The target is the archaeal UPF0235 protein CMA63_03650.

Target sequence: MTCRIAPICRLINGQVVWLNVALASCIQSTLDGAVLIDVEVLPGSKRQGIIGFNQWRGKLTVAVRAEARNGMANQAVVHVMATSLSLSTSKMHVVSGAKSRIKKVRIEGVHSDHLIEKITTLVEG

Starting binder sequence: MEEFFLSFPFRIRMKMMRYLIRRLRAGGYRRIYRRMRRLFRRVRSRRSLRRFMRRFMRVAERVAALEAQ

Modelled complex:
Amino acid sequence: MTCRIAPICRLINGQVVWLNVALASCIQSTLDGAVLIDVEVLPGSKRQGIIGFNQWRGKLTVAVRAEARNGMANQAVVHVMATSLSLSTSKMHVVSGAKSRIKKVRIEGVHSDHLIEKITTLVEG
Amino acid sequence: MEEFFLSFPFRIRMKMMRYLIRRLRAGGYRRIYRRMRRLFRRVRSRRSLRRFMRRFMRVAERVAALEAQ
């Protein structure tokens, strides 16, 4: 039996923290069933992964080994995110910010609540 | 708890509260949603946002209690 206002109930009961709410506030569901996430890319990193949440920009921080060169970061971001979230790269596309370290990523075939839970675990863990 | 909320920039805190307000609507609490939305529209400052957050949390506690019945 699910609470009709589950995110609020979890916050009240101490089952999530304000970080989870902040992450959720930066993720959009589309009418056609996809999810949009704003990310900030850290290029040239020794470690790859979803490494944190930039609370000043309200964006997910994704580290990639690839250098900040034309188009190379987009492919690396999709690979890192898909691997981190156990999703197919074919379901992920950079739809905005191709030449910017601030990108919008479209993810198909996943519910936003499930995605938020996975991302929260990665950011906290 | 309030200290962690305050650690976010004002713009992000506004988005966080807007997300939570929308969850009231999604859960079918339309009267409470409309009241919270009306009050949220008047938030213009860090002080008024803090007052709103505290009010929202008191309302949220009551709604969570109704969900437990």
């Amino acid at each position: 039996m699910t609470c009709r206002i589950a995110p609020i109930c979890r916050l009240i009961n101490g089952q999530v923290v304000w970080l989870n709410v902040a992450l959720a506030s930066c993720i959009q569901s589309t009418l056609d069933g996809a999810v949009l996430i704003d990310v900030e890319v850290l290029p040239g990193s020794k470690r790859q992964g979803i490494i944190g949440f930039n609370q000043w920009r309200g964006k997910l921080t994704v580290a990639v080994r690839a250098e900040a060169r034309n188009g190379m970061a987009n492919q690396a971001v999709v690979h890192v995110m898909a691997t981190s979230l156990s999703l197919s790269t074919s379901k992920m596309h950079v739809v905005s910010g191709a030449k910017s370290r601030i990108k919008k990523v479209r993810i198909e075939g996943v519910h936003s609540d499930h995605l938020i839970e996975k991302i929260t675990t990665l950011v906290e863990g | 708890m309030e200290e962690f909320f305050l650690s976010f920039p004002f713009r992000i805190r506004m988005k966080m509260m807007r997300y939570l307000i929308r969850r009231l609507r999604a859960g079918g609490y339309r009267r409470i949603y409309r009241r919270m939305r009306r009050l949220f529209r008047r938030v213009r400052s860090r002080r008024s946002l803090r007052r709103f957050m505290r009010r929202f949390m008191r309302v949220a506690e009551r709604v969570a209690a109704l969900e437990a019945q």

All structures and outcomes here come from computational prediction, not measurement, and real binding may differ.

## Step 1: F8I and Y19R

Together, F8I and Y19R are expected to hurt badly. In the starting design, our first reference, the binder's loop residue Phe8 rests on the target's Trp18, Leu19, Ala22 and Gln55, while Tyr19 in its first helix covers the target's Pro7, Ala24 and Ser25. The variant has no reliable placement. Losing two broad rings may explain that, but we cannot separate their effects.

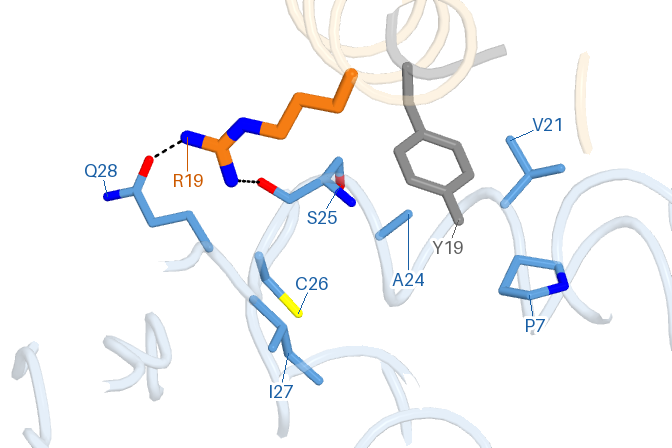
Y19R near the target's Pro7, Ala24 and Ser25, with the old side chain gray, the new one orange and target residues blue. In every panel, a dashed line is a polar contact in that particular model; the discussion ignores those that don't recur across predictions.

## Step 2: F8L and E67I

With F8L and E67I, the modelled interface deteriorates. Glu67, in the binder's third helix, forms a salt bridge and a backbone hydrogen bond with the target's Arg4. Isoleucine's side chain can make neither, and leucine removes the ring at position 8. Again, the binding mode is uncertain.

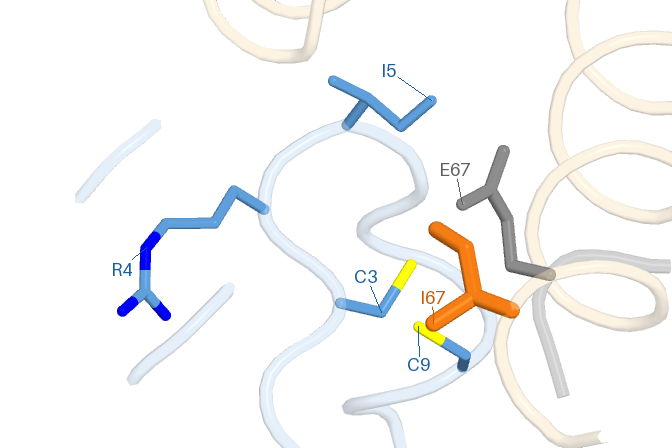
E67I beside the target's Cys3, Arg4, Ile5 and Cys9.

## Step 3: I12R and G27A

The pair I12R and G27A is predicted to be strongly deleterious. In the binder's first helix, Ile12 only grazes the target's Gln55 and Gly58, and Gly27 makes a backbone hydrogen bond to the target's Arg4. Added charge or bulk could be responsible, but the variant cannot be placed well enough to tell.

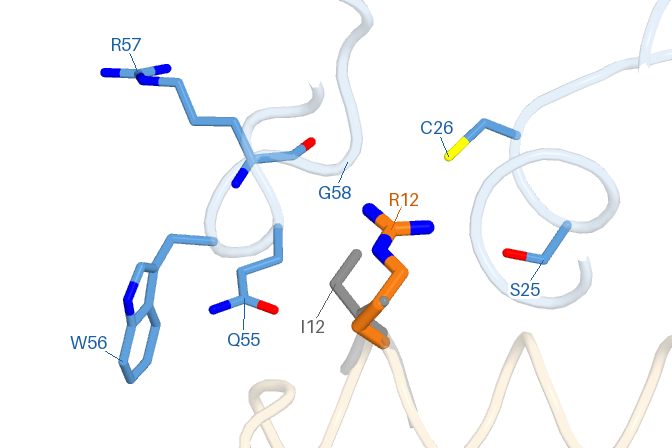
I12R near the target's Gln55, Trp56, Arg57 and Gly58.

## Step 4: I12M

I12M is expected to help. Where isoleucine hardly reached the target, methionine settles against its Ala22, Cys26, Phe53 and Gln55. A longer, flexible, unbranched side chain seems to suit this largely nonpolar patch. Although the binder's Met57 loses touch with the target's Leu11, this becomes the reference.

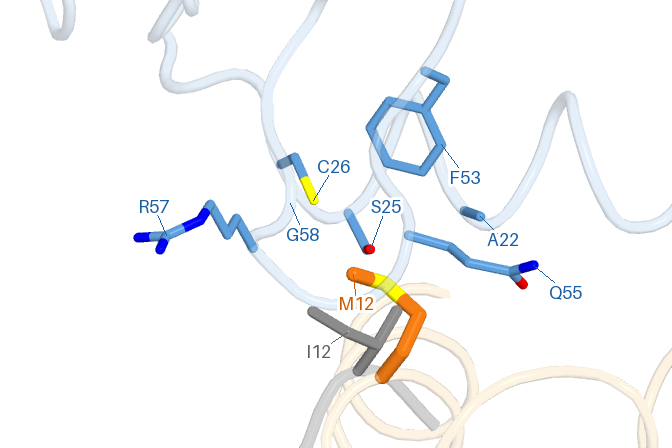
I12M with the target's Ala22, Cys26, Phe53 and Gln55.

## Step 5: S7G

The modelled interface deteriorates with S7G. Both serine and glycine merely brush the target's Gln55, and the binder's Met57 even regains the target's Leu11, so contacts do not explain the result. Glycine may loosen the loop that carries the binder's Phe8.

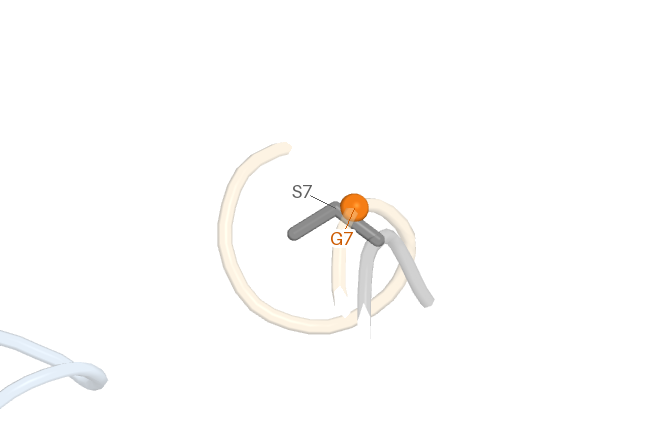
S7G, with no target residue close enough to draw.

## Step 6: G27A

On its own, G27A is predicted to be deleterious. The reference's Gly27 only skims the target's Arg4 and Ile5, whereas alanine leans on Arg4 and hydrogen-bonds to it through the binder's backbone. The contacts look better, so they leave this outcome unexplained.

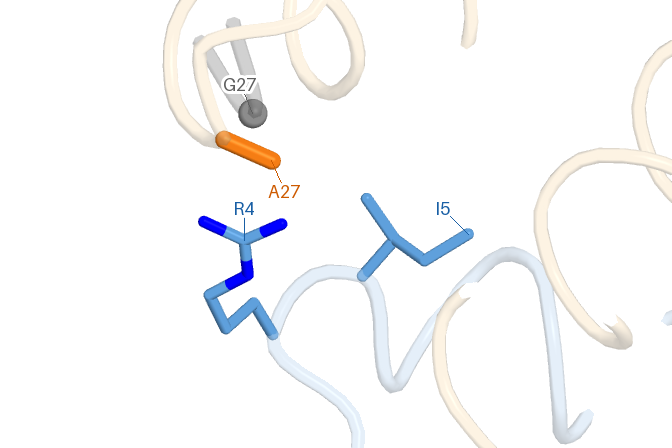
G27A next to the target's Arg4 and Ile5.

## Step 7: L6D and F8Y

With L6D and F8Y, the modelled interface improves. The binder's position 6 has no lasting target contact before or after. Tyr8 keeps a ring against the target's Trp18, Ala22 and Gln55, and trades packing on Leu19 for a hydrogen bond to its backbone. That bond is a plausible contributor, though neither mutation is tested alone. Both enter the reference.

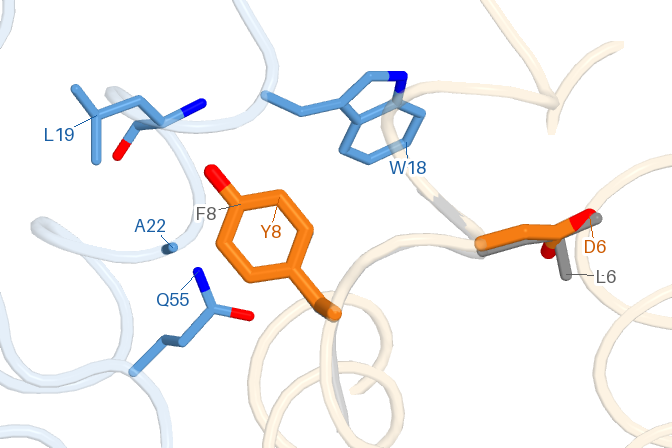
F8Y and L6D, with the target's Trp18, Leu19, Ala22 and Gln55.

## Step 8: L20M and A60E

L20M with A60E is expected to hurt considerably. Met20, in the binder's first helix, keeps leucine's contacts with the target's Trp18 and Val21 and adds Cys9. In the third helix, Glu60 touches the target's Cys9 instead of Ile12, and the binder's Glu61 loses Ile12 too. A charge may be poorly tolerated on this nonpolar surface, but either mutation could be responsible.

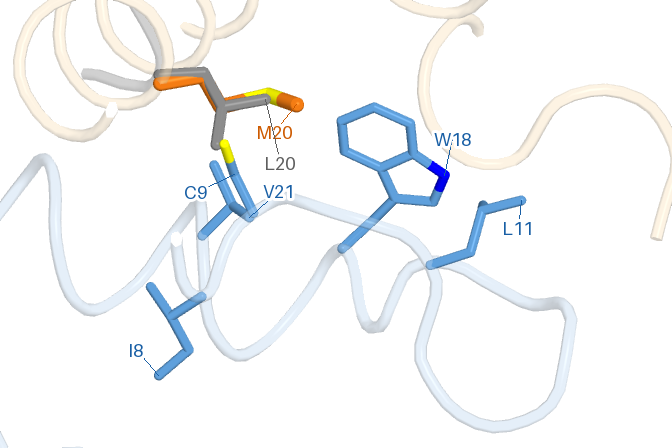
L20M among the target's Cys9, Trp18 and Val21.

## Step 9: R11S and M12I

The modelled interface deteriorates sharply with R11S and M12I. Neither arginine nor serine at the binder's position 11 holds a steady contact. Isoleucine at 12 gives up methionine's whole patch and rests only on the target's Gly58. Given step 4, that reversal is the likelier cause.

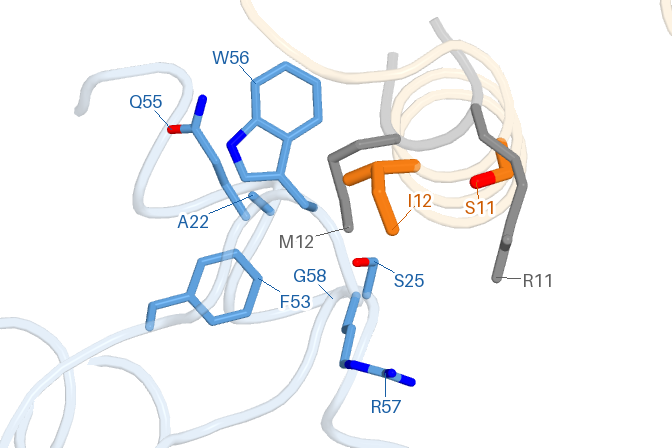
M12I and R11S near the target's Ala22, Phe53, Gln55 and Gly58.

## Step 10: M17F

M17F is predicted to be highly deleterious. Met17, in the binder's first helix, has no stable target contact, and phenylalanine just grazes the target's Trp18. Around it, the binder's Phe5 and Leu20 lose Trp18, while Phe4 and Met53 gain it. The rigid ring may disturb how the binder arranges itself around that tryptophan.

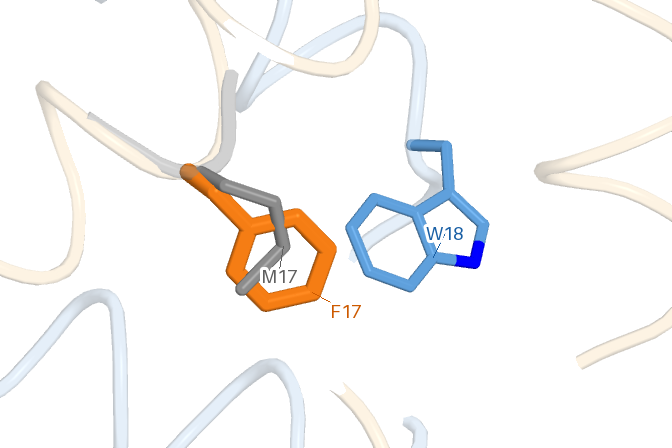
M17F beside the target's Trp18.

## Step 11: R11D

R11D is predicted to be neutral, and the reference stays. Neither side chain engages the target consistently, which probably explains why reversing the charge matters so little. The binder's Met12 slips off the target's Gln55 at no evident cost.

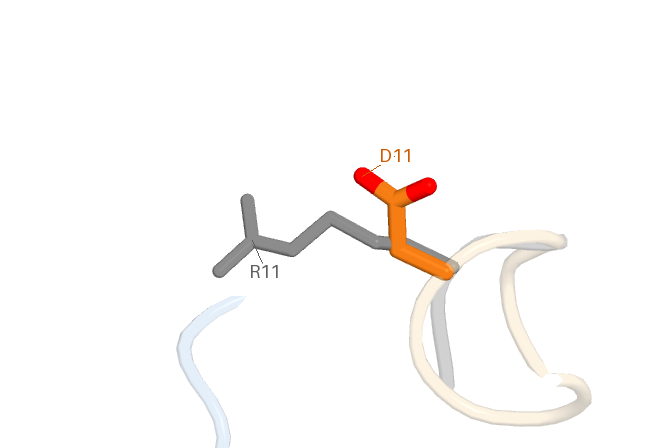
R11D, with no target residue near enough to show.

## Step 12: Y8T and G27W

Combining Y8T and G27W is expected to hurt greatly. Thr8 loses tyrosine's packing and hydrogen bond, keeping only a faint touch on the target's Gln55, and the binder's Phe4 takes up contacts with the target's Trp18, Leu19 and Ala22. Trp27 lies on the target's Arg4 and Ile5, but the binder's Tyr29 loses Ile5. Both the missing ring and the new bulk could contribute.

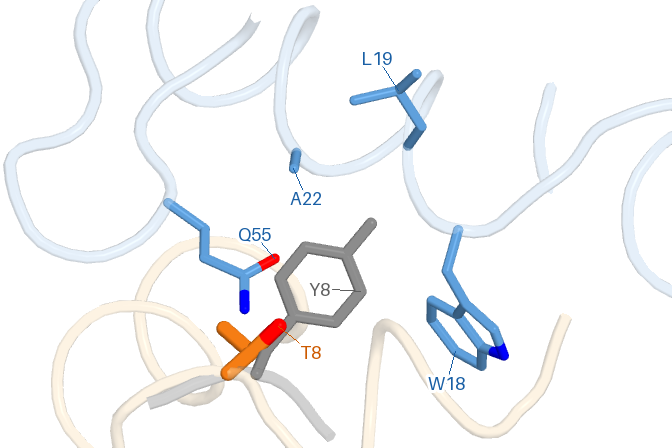
Y8T facing the target's Trp18, Leu19, Ala22 and Gln55.

## Step 13: L20F and E67T

Under L20F and E67T, the modelled interface deteriorates severely. Phe20 adds the target's Pro7, Ile8 and Leu11 to leucine's contacts. Thr67, however, lets go of the target, including the salt bridge to Arg4, and the binder's Tyr8 loses its hydrogen bond. The lost polar links may outweigh the extra packing, or the larger ring may itself be disruptive.

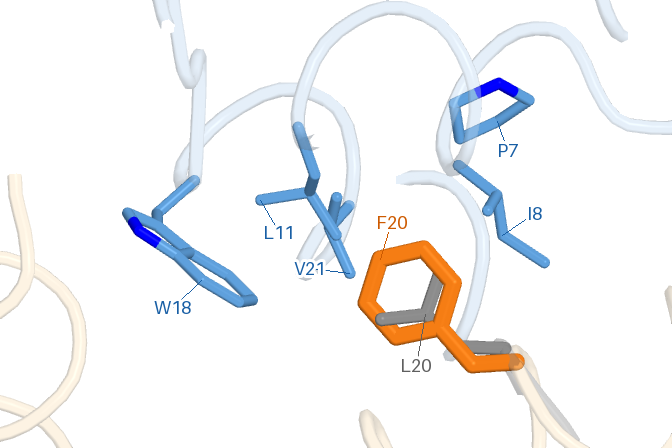
L20F among the target's Pro7, Ile8, Leu11, Trp18 and Val21.

## Step 14: Y8H

Y8H is predicted to be strongly deleterious, leaving no dependable binding mode. Histidine is smaller and more polar than tyrosine, and probably cannot both cover the target's Trp18 and Ala22 and reach the backbone of Leu19. Aromaticity alone appears insufficient.

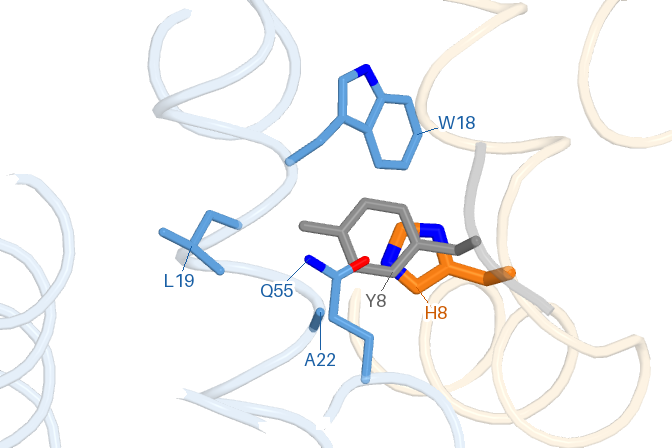
Y8H near the target's Trp18, Leu19, Ala22 and Gln55.

## Step 15: K15M

With K15M, the modelled interface is about as good as before. Lysine in the binder's first helix lies against the target's Ser25, and methionine adds Cys26. A long side chain, charged or not, seems adequate here, and the reference keeps lysine.

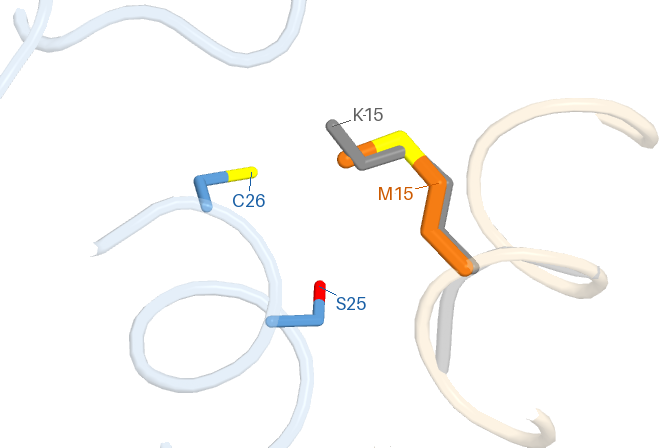
K15M alongside the target's Ser25 and Cys26.

## Step 16: L24W

L24W is expected to make little difference. Tryptophan, also in the binder's first helix, keeps leucine's contact with the target's Ile8 and extends to Ile5. There is apparently room for it but little to gain, so leucine stays.

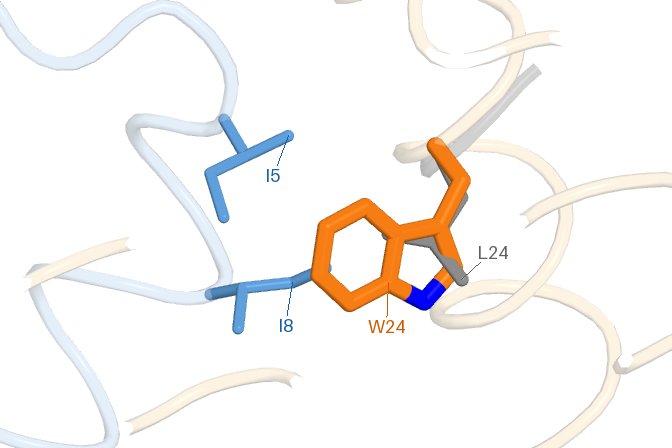
L24W against the target's Ile5 and Ile8.

## Step 17: M16L and L20K

M16L and L20K together are expected to hurt badly. The binder's Met16 and Leu20 both press on the target's Trp18 and Val21, with Met16 also reaching Ala22. The variant cannot be positioned with confidence. Burying lysine's charge here is a likely problem, though leucine's shorter reach at 16 may also matter.

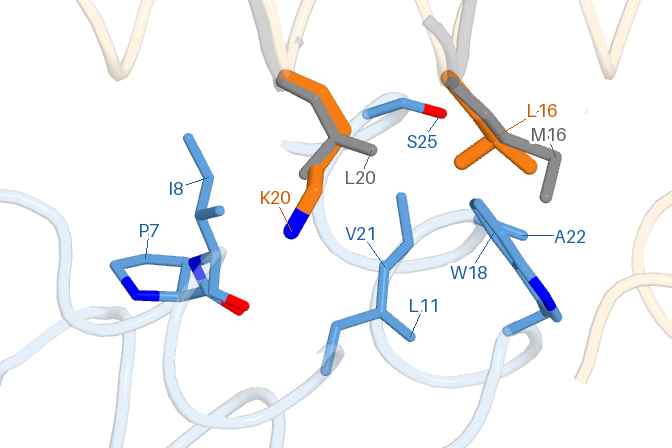
L20K and M16L, laid onto the earlier design's pose, near the target's Trp18, Val21 and Ala22.

## Step 18: R23E and V63L

R23E with V63L is predicted to be beneficial, and both are kept. Glu23, in the binder's first helix, lies on the target's Pro7 and Ile8 as arginine did. Leu63, in the third, retains valine's contact with the target's Ile5. Elsewhere, the binder's Tyr19 gains the target's Val21, and its Phe56 gains Ile8. A snugger fit or less positive charge on an arginine-rich binder might help, but neither mutation can claim the credit alone.

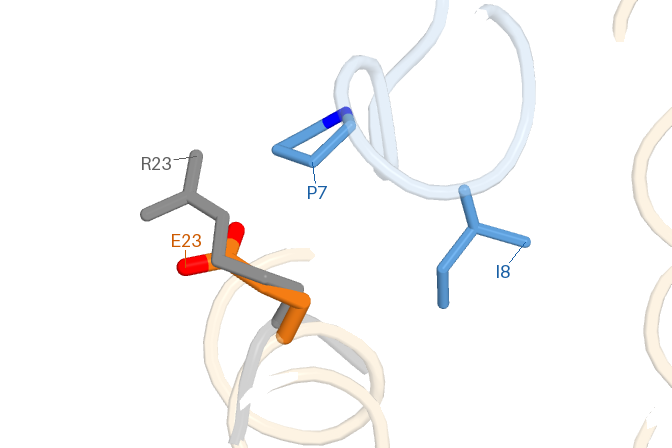
R23E beside the target's Pro7 and Ile8.

## What this target wants

The best design carries L6D, F8Y, I12M, R23E and V63L. Its modelled interface is confidently placed and much improved over the start.

Final binder sequence: MEEFFDSYPFRMRMKMMRYLIRELRAGGYRRIYRRMRRLFRRVRSRRSLRRFMRRFMRVAERLAALEAQ

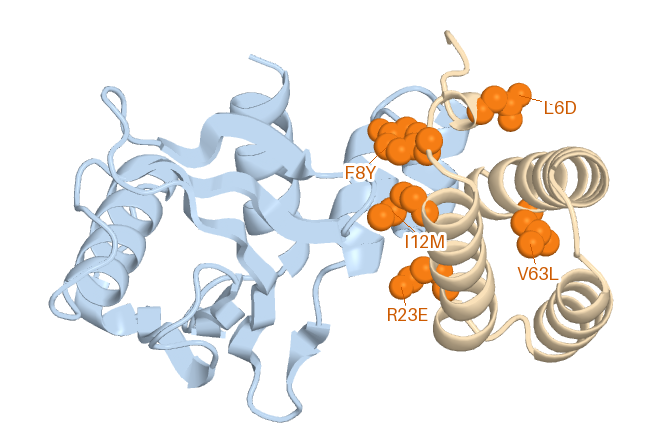
The whole final complex, with the target pale blue, the binder pale orange and side chains that differ from the start as orange spheres.

The predictions favor a mostly nonpolar interface with a few polar anchors. At binder position 8, they favor a large ring, with tyrosine covering the target's Trp18 and bonding to the backbone of Leu19. At 12, the best-supported single gain, they favor a long, flexible methionine reaching the target's Ala22, Cys26 and Phe53.

The best models also keep the binder's Met16, Tyr19 and Leu20 around the target's Val21, nonpolar residues at 24, 56 and 63 against the target's Ile5 and Ile8, a small Ala60 against its Ile12, and Glu67 paired with its Arg4. The evidence here is weaker, resting largely on contacts and paired mutations.

Binder positions 11, 15 and 24 tolerate the single replacements tried. The predictions argue against glycine at 7, histidine or nonaromatic residues at 8, phenylalanine at 17 and anything larger than glycine at 27, and more tentatively against charge at 12, 20 or 60. Extra contacts alone do not make a better predicted binder.